Target, Xcc1710-like domain-containing protein from Burkholderiales: MKFQLDEPQGGNSISRHDARGVWVNGQPHTASVLVPWKGEVVAWPPSRFEELQPAHFEAIKALNPELVVFGSGARLRFPSPALWRGLVEARIGFEVMDLAAACRTYNVLASEGRNVLAALLIEG
Starting antibody, heavy chain variable domain (HC) then light chain variable domain (LC), each numbered sequentially from its first residue: VH: QVQLQQPGTDLVKPGASVKLSCKASGYLVQFYYIHWVKQRPGQGLEWIGNIRLDDGKSNQNEKFKNKATLTVDKSSSTAYMHLSSLTSEDSAVYYCAILRFFRLYWGQGTTLTVSS VL: DIVMTQSQKFMSTSVGDRVSVTCKASQNIDENLAWYQQKPGQSPKALIYSADMRFSGVPDRFTGSGSGTDFTLTISDVQSEDLTEYFCEQLFDEPLTFGGGTKLEIK

The predicted pose of the binder on its target:
């Protein structure tokens, strides 16, 4: 390997996931996180689906992604539209998947250079 | 665009088995569940279950646990539903469907006729 | 299982009228309700998701409302092509369940 250009500050990657957490760039997270395409992983306050509030989704909107993949935990659950309507009104895509599918979908989209954010609910 | 391809009709005899197919195409479809829905004339729609294309994770309505078996062929992006011990009660249109971005994409349905 | 009830199986209406189709869930489903249109011999076509959000390409004469257990699909200015069957579906919990359908007929 004579010469190689590293992609400095490259996109985030979700290298591993299970029922208790996700590994982003090799770092374990056992509480809910926002994983933007680039930049720091952000702690996300809700620890249960029932705790979701509009402010949690306004925090996502402030990160200005083109698309949000919401991982609803171990099983697929659809949050109330009142929670995410502001994203759609700002022309931010919003998709709901279980945690495993959200992580896999995020990795494909991020690897293709899409401005995707994974909003991962982790219920400890 | 997501598309779901199903054969239009199938005619089978009572007591036989049949394997219905649903070929999915579209960006990232492997990460989504393919849902199966039964519709008998005049009886509305019944959810049979679903199966995810990439890992075969499935969920099934208990009513259909002993009637239907869901499988996938990941390399061809095709979901299958095996129906066993067919009776006239199994004559129906069987749809596959996929939900993406809160938008349902229905296949055209396979009309199964169980007849002597 | 969550039972979805459409109390009227048939409704008579005229072109140009306003009609409302109702759907009641046996328990709270929040806004996890979809409305479908199905013409004879065709697969279902989604109209409304999340109780009140219209799919792209669906005419704005179709509106959805409600949350919790009571939901309504309203069709304003009914057109002749709207004289067909409508049913609701809950996406709150498995098994997914459907209403029995309401068929709109010419008066």
């Amino acid at each position: 390997m004579k010469f190689q250009l590293d992609e400095p500050q490259g996109g985030n990657s979700i290298s591993r996931h299970d029922a208790r957490g996700v590994w982003v760039n090799g770092q374990p997270h056992t509480a809910s996180v926002l994983v933007p395409w680039k930049g720091e992983v952000v702690a996300w306050p809700p620890s249960r689906f029932e705790e979701l509030q509009p402010a949690h989704f306004e925090a996502i909107k402030a990160l200005n992604p083109e698309l949000v993949v919401f991982g609803s935990g171990a099983r697929l659950r659809f949050p109330s539209p009142a929670l995410w309507r502001g994203l759609v009104e700002a022309r931010i895509g919003f998709e709901v998947m279980d945690l495993a599918a959200a992580c896999r979908t995020y990795n494909v989209l991020a690897s293709e250079g899409r401005n995707v954010l994974a909003a991962l609910l982790i219920e400890g | 665009q997501v598309q779901l391809q199903q054969p239009g009709t199938d005619l089978v005899k009572p007591g036989a088995s049949v394997k219905l197919s649903c070929k999915a195409s579209g960006y990232l479809v492997q990460f989504y569940y393919i849902h199966w829905v039964k519709q008998r004339p005049g009886q509305g729609l019944e959810w049979i279950g679903n199966i995810r294309l990439d890992d075969g994770k499935s969920n099934q309505n208990e009513k259909f646990k002993n009637k239907a078996t869901l499988t996938v062929d990941k390399s061809s992006s095709t979901a299958y539903m095996h129906l066993s011990s067919l009776t006239s009660e199994d004559s129906a249109v069987y749809y596959c469907a996929i939900l993406r971005f809160f938008r349902l994409y229905w296949g055209q349905g396979t009309t199964l006729t169980v007849s002597s | 299982d969550i039972v979805m009830t459409q109390s009227q199986k048939f409704m008579s209406t005229s072109v140009g009228d306003r009609v409302s189709v109702t759907c009641k869930a046996s328990q709270n489903i929040d806004e996890n309700l979809a409305w479908y249109q199905q013409k004879p011999g065709q697969s279902p076509k989604a109209l409304i998701y999340s109780a009140d959000m219209r799919f792209s390409g669906v005419p704005d004469r179709f509106t959805g409302s409600g949350s919790g257990t009571d939901f309504t699909l309203t069709i304003s200015d009914v057109q002749s092509e709207d004289l067909t069957e409508y049913f609701c579906e809950q996406l709150f919990d498995e098994p997914l369940t459907f209403g029995g359908g309401t068929k709109l007929e010419i008066k």
Nobody has measured binding here: every structure, contact and outcome below is computed by a structure prediction model.

Q: The starting antibody is the first incumbent, the design each swap is judged against. Round 1 makes the HC swap L28F, in CDR-H1. Could you give me your best estimate of whether it strengthens, weakens or preserves binding to the target?

A: Weakens, by this estimate, and by a large margin, so the incumbent stays. In the incumbent, HC L28 sits against V108 and L109 on a target helix, a greasy contact. With F28 the model no longer places the antibody on the target with confidence, so there are no new contacts to read. Phenylalanine is also greasy, so lost hydrophobicity is an unlikely cause; the larger ring may simply fit poorly where leucine fitted.

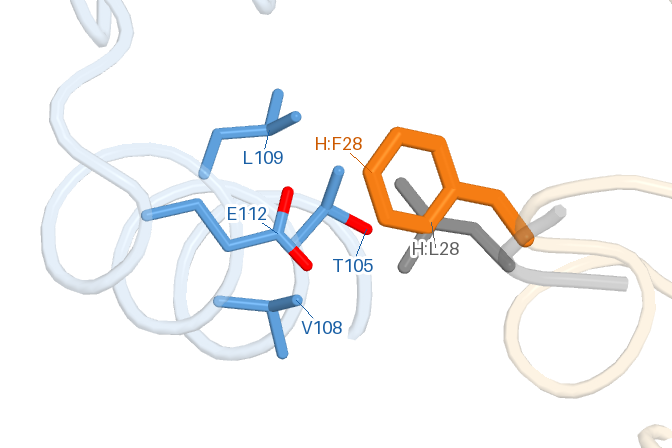
HC L28F, with the old side chain in gray, the new one in orange and target residues T105, V108, L109 and E112 in blue. In every panel, a dashed line is a polar contact in that particular model; the text counts only contacts that most of the models share.

Q: Round 2 joins two HC swaps, Y27N in CDR-H1 + F101H in CDR-H3. In the model, does the Y27N + F101H variant bind the target more tightly than the incumbent does?

A: No, less tightly, and the incumbent stays. HC Y27 had rested on L109 and E112 and hydrogen-bonded to E112; N27 has no steady contact. HC F101 had packed against L67, F94 and E95, with its backbone also hydrogen-bonded to E95; H101 only grazes E95. HC R100 gains a salt bridge with E95, but HC K57 loses its salt bridge with D98 and its hydrogen bond to the backbone of A74, and HC L28 loses V108. A likely reason is that two large aromatic contacts give way to smaller, more polar side chains. The swaps came together, so neither can be blamed alone.

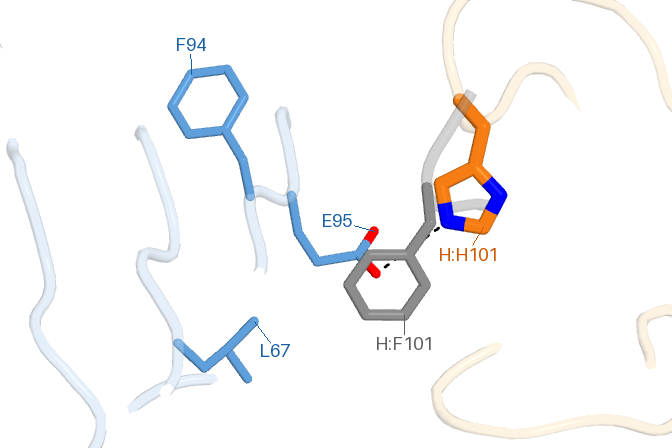
HC F101H, shown with target residues L67, F94 and E95.

Q: Round 3 makes the HC swap F102I, in CDR-H3. Does F102I disrupt the binder's predicted association with the target?

A: Yes, association is disrupted, and the incumbent stays. HC F102 had nestled among F78, W84, F94 and V96, a largely aromatic patch of the target. I102 keeps only W84. Isoleucine is hydrophobic too, so the loss probably reflects its smaller, non-aromatic side chain, which reaches fewer of these neighbors.

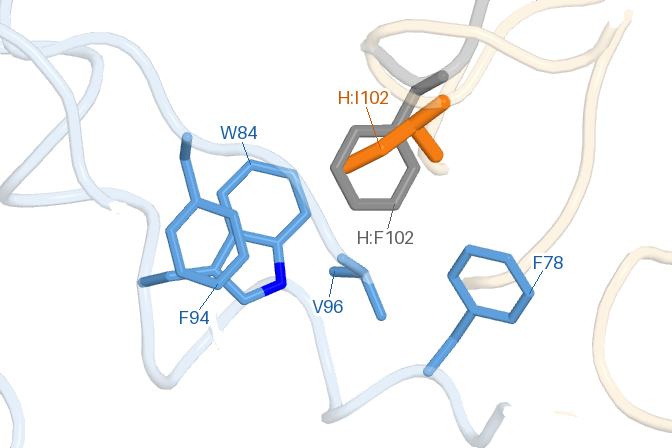
HC F102I, shown with target residues F78, W84, F94 and V96.

Q: Round 4 makes the HC swap R100M, also in CDR-H3. What is your best estimate: does it strengthen, weaken or preserve binding to the target?

A: Strengthens, by this estimate, and M100 is carried forward in the new incumbent. The contacts do not explain why. Both R100 and M100 make only a glancing touch on E95, and a positive arginine near a negative glutamate might have been expected to be the better choice. Here the arginine was not forming a salt bridge, so little was given up.

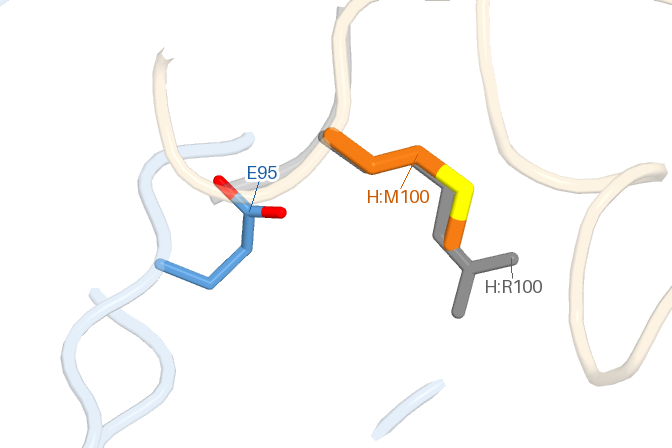
HC R100M, shown with target residue E95.

Q: Round 5 makes the HC swap Y33F, in CDR-H1, which removes a single hydroxyl group. Is the Y33F variant predicted to bind the target more tightly than the incumbent?

A: Yes, more tightly, and F33 joins M100 in the new incumbent. The ring lies against L76 of the target both before and after, so the contact itself is unchanged. The tyrosine's hydroxyl had no recorded hydrogen bond to the target, and a plain ring may suit a greasy leucine better.

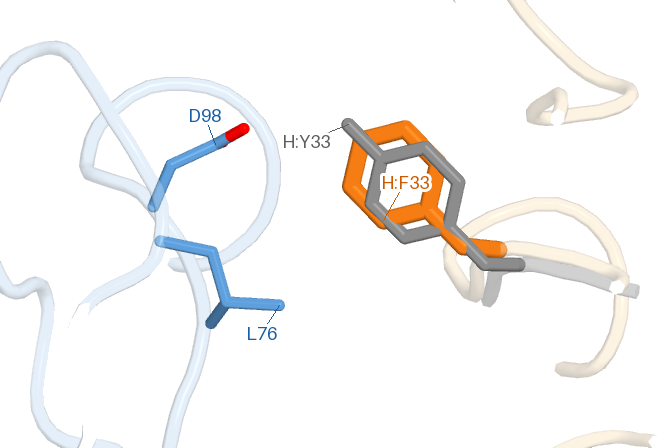
HC Y33F, shown with target residues L76 and D98.

Q: Round 6 turns to the light chain with the LC swap D93S, in CDR-L3. Does D93S disrupt the modelled association with the target?

A: No, association is essentially unaffected, and the incumbent stays. LC D93 had only brushed R75, and S93 has no steady contact. The aspartate's charge is opposite to the arginine's, but in this incumbent the two formed no salt bridge, so there was little to lose.

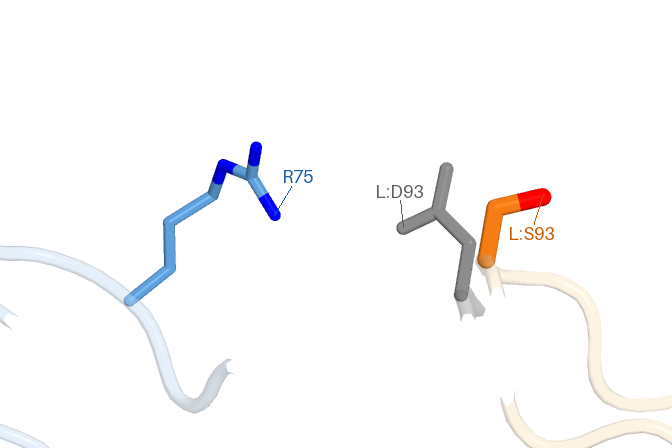
LC D93S, shown with target residue R75.

Q: Round 7 makes the HC swap Y32L, in CDR-H1. Would you estimate that it strengthens, weakens or preserves binding to the target?

A: Weakens, by this estimate, and by a large margin; the incumbent stays. HC Y32 had hydrogen-bonded to E95 and packed against E95 and M97. L32 has no steady contact with the target. Other contacts go as well: HC K57 loses its salt bridge with D98 and its hydrogen bond to the backbone of A74, and the backbone of HC F101 lets go of E95. Leucine can't replace the tyrosine's hydrogen bond, which probably matters here.

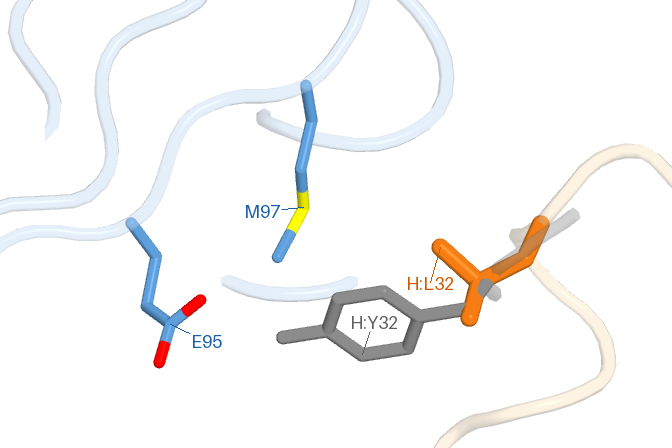
HC Y32L, shown with target residues E95 and M97.

Q: Round 8 makes the HC swap D55L, in CDR-H2. By the model's reckoning, does the D55L variant bind the target more tightly than the incumbent does?

A: No, far less tightly, and the incumbent stays. HC D55 had formed a salt bridge with R104 on the target. With L55 the model finds no pose it trusts, so nothing can be said of new contacts. The likely reason is charge: leucine has none to offer the arginine.

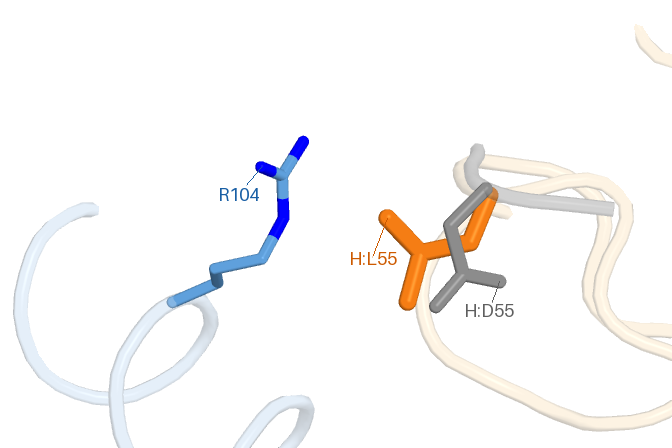
HC D55L, shown with target residue R104.

Q: Round 9 joins two HC swaps, F31W in CDR-H1 + F102L in CDR-H3. Does the pair disrupt the binder's predicted association with the target?

A: Yes, association is badly disrupted, and the incumbent stays. W31 keeps the neighbors F31 had: R104, T105 and V108. L102, however, holds on to W84 alone, giving up F78, F94 and V96. The salt bridge between HC D55 and R104 also disappears. The shrunken contact at position 102 echoes what F102I did, which makes F102L a plausible contributor, but F31W was never tried alone and can't be cleared.

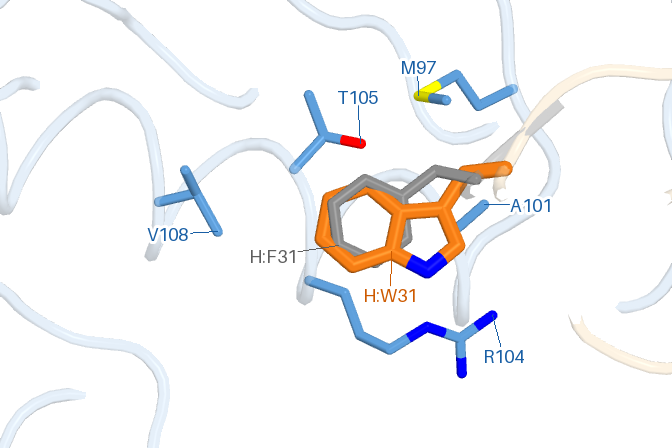
HC F31W, shown with target residues M97, A101, R104, T105 and V108.

Q: Round 10 joins HC F31G in CDR-H1 + HC D54Y in CDR-H2. Your best estimate, please: is binding to the target strengthened, weakened or preserved?

A: Weakened, by this estimate, and by a large margin; the incumbent stays. G31 has no side chain to fill the place of F31 and merely skims M97, A101 and R104. Y54 rests on A101 and R104, but the salt bridge D54 made with R104 is gone. HC D55 loses its own salt bridge with R104 too, and HC K57 its hydrogen bond to the backbone of A74. Lost aromatic bulk and lost negative charge both probably hurt, in shares this round can't separate.

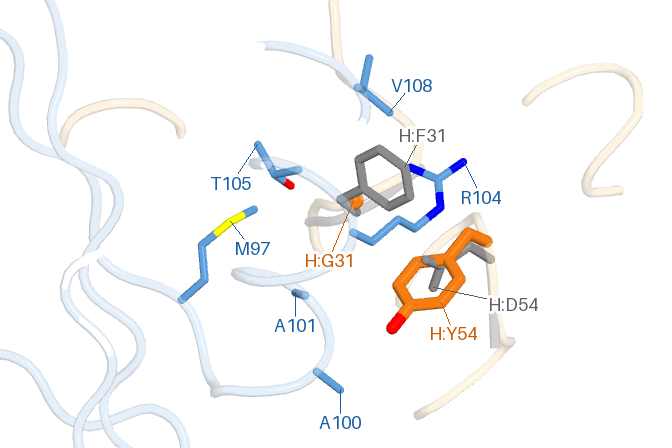
HC F31G + D54Y, shown with target residues M97, A100, A101, R104, T105 and V108.

Q: Round 11 returns to the position changed in round 5 with the HC swap F33I. Is the F33I variant predicted to bind more tightly than the incumbent?

A: No, far less tightly, and F33 stays in the incumbent. F33 had lain against L76; with I33 the model gives no trustworthy placement. Both side chains are hydrophobic, so what this position seems to need is the flat aromatic ring that tyrosine and phenylalanine share.

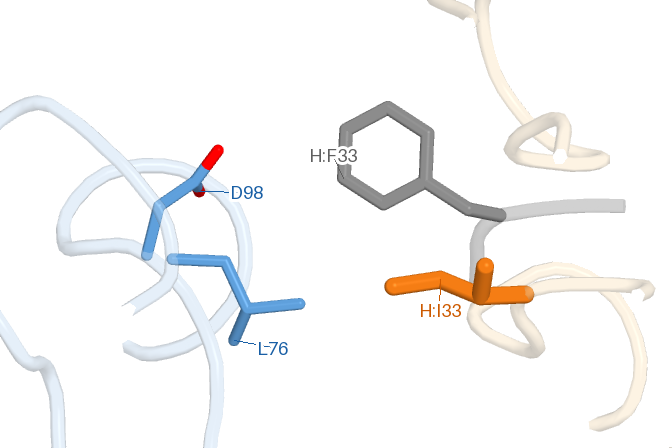
HC F33I, shown with target residues L76 and D98.

Q: Round 12 joins HC R52E in CDR-H2 + LC S50M in CDR-L2. Does this pair disrupt the modelled association with the target?

A: Yes, association is badly disrupted, and the incumbent stays. HC R52 had formed a salt bridge with D98 while sitting close to R104, a like charge. E52 reverses that, pairing with R104 and giving up D98. LC S50 had touched P81, and M50 spreads over F78, S80 and P81. On paper both new side chains find partners, so the contacts don't account for so large a drop. Losing the D98 pairing may be part of it, but the two swaps were not separated.

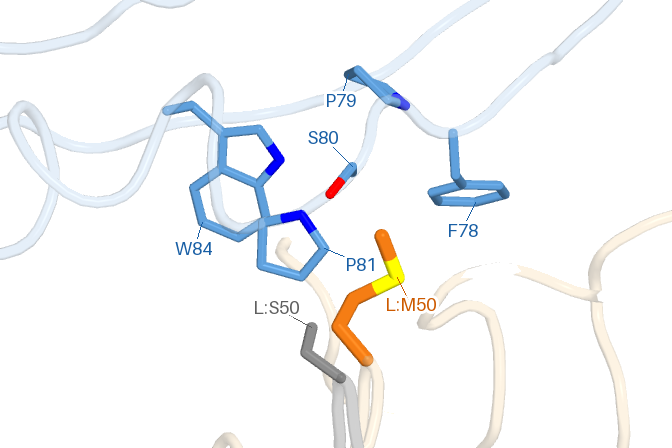
LC S50M, shown with target residues F78, P79, S80, P81 and W84.

Q: Round 13 joins two LC swaps in CDR-L3, F92Q + P95K. What is your best estimate of their effect on binding to the target?

A: Strengthens, by this estimate, and both swaps enter the new incumbent. Neither F92 nor P95 had a steady contact with the target. Now the backbone at Q92 hydrogen-bonds with the backbone of F78, while K95 still touches nothing steadily. Nearby, the LC N32 side chain hydrogen-bonds to the backbone of F78, LC L91 packs against F78, and LC E94 forms a salt bridge with R75. The gain seems to come from the loop as a whole meeting the target better, and credit can't be divided between the swaps.

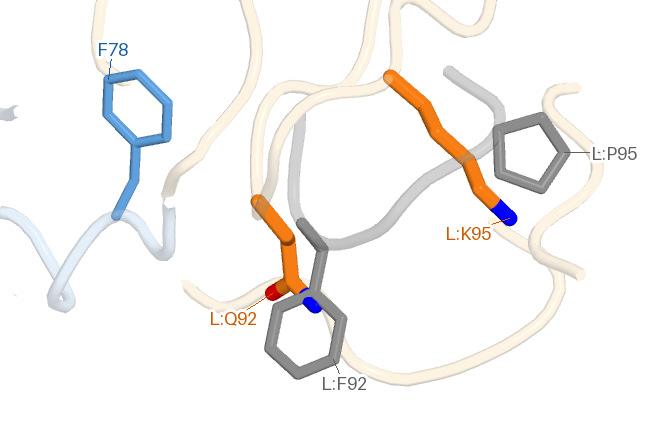
LC F92Q + P95K, shown with target residue F78.

Q: Round 14 makes the LC swap Y49L, in the framework beside CDR-L2. Does the model have the Y49L variant binding more tightly than the incumbent?

A: No, just about as tightly, and the incumbent stays. Y49 and L49 alike make only slight contact with W84. Around them, LC N32 gains a contact with P81 while LC M53 loses W84. A residue at the edge of the contact probably has little say in the outcome.

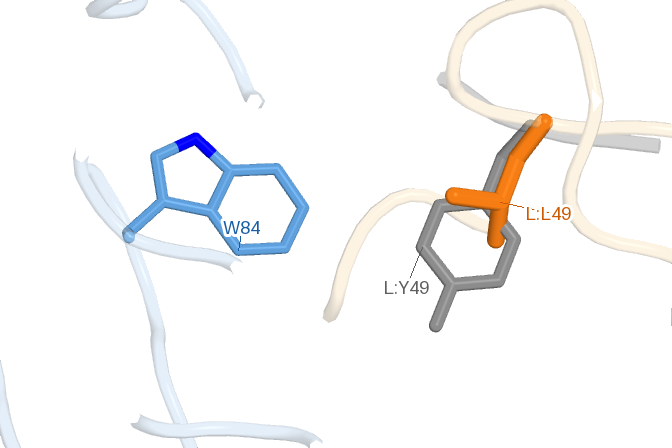
LC Y49L, shown with target residue W84.

Q: Round 15 revisits a position from round 6 with the LC swap D93I. Does D93I disrupt the predicted association?

A: No, association is about unchanged, and the incumbent stays. Since round 13, LC D93 has formed a salt bridge with R75. I93 gives that up for light touches on L76 and F78. LC E94 also pairs with R75, which may be why losing one of two negative partners costs so little.

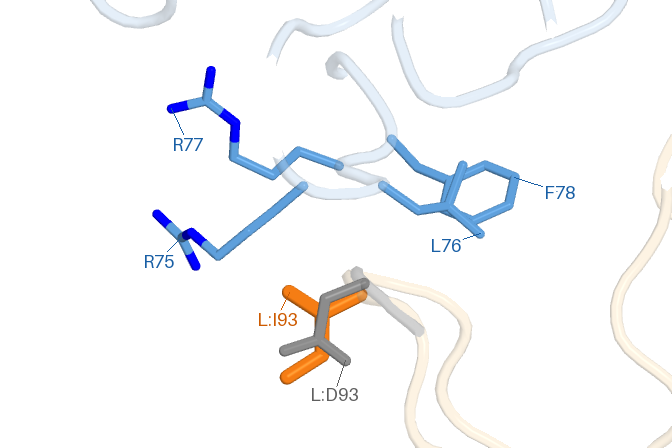
LC D93I, shown with target residues R75, L76, R77 and F78.

Q: Round 16 makes the HC swap L99V, in CDR-H3. Would you estimate that binding to the target is strengthened, weakened or preserved?

A: Preserved, by this estimate, or close to it, and the incumbent stays. HC L99 had packed against F78, and the shorter V99 has no steady contact. HC F102 gains one with V96, which may help make up the difference.

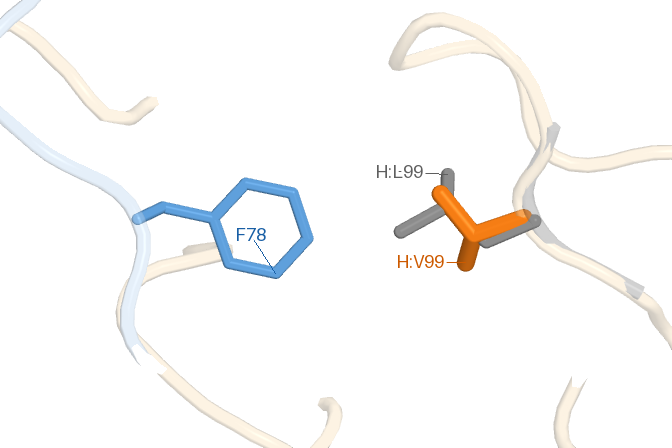
HC L99V, shown with target residue F78.

Q: Which design ends as the overall best?

A: The incumbent from round 13, which carries HC Y33F + R100M and LC F92Q + P95K. It is predicted to bind far better than the starting antibody, in a confidently modelled pose.
Final design: VH: QVQLQQPGTDLVKPGASVKLSCKASGYLVQFYFIHWVKQRPGQGLEWIGNIRLDDGKSNQNEKFKNKATLTVDKSSSTAYMHLSSLTSEDSAVYYCAILMFFRLYWGQGTTLTVSS VL: DIVMTQSQKFMSTSVGDRVSVTCKASQNIDENLAWYQQKPGQSPKALIYSADMRFSGVPDRFTGSGSGTDFTLTISDVQSEDLTEYFCEQLQDEKLTFGGGTKLEIK

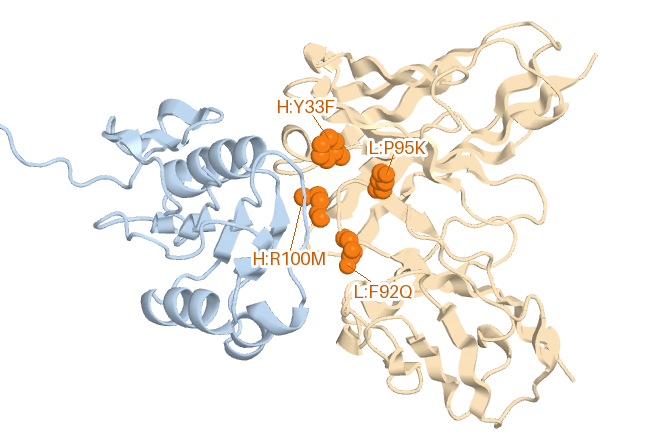
The whole final complex, with the target in pale blue, the binder in pale orange and the side chains that differ from the start as orange spheres.

Q: What, then, does this target want from a binder?

A: The predictions favor a heavy chain that meets three features. First, R104 wants negative charge: keep HC D55, whose loss alone was very costly, and probably D54, tested only alongside F31G. HC R52, facing D98, is best left positive, though its reversal was tested only with LC S50M. Second, the strand around E95 and its greasy surroundings want aromatics: Y32 for its hydrogen bond and packing, F102 for its breadth, and probably F101. Third, the helix bearing V108 and L109 favors leucine over phenylalanine at HC 28, and L76 favors an aromatic ring at HC 33, best without the hydroxyl. HC F31 probably needs its bulk, but both of its swaps came with others.

The light chain adds support through CDR-L3, where contacts with F78 and R75 accompany the predicted gain. HC 99 and LC 49 and 93 tolerate the changes tried, so they offer room for variation. What to avoid is trimming the aromatics of the heavy chain, removing the acid at HC 55, or assuming that one hydrophobic side chain can stand in for another.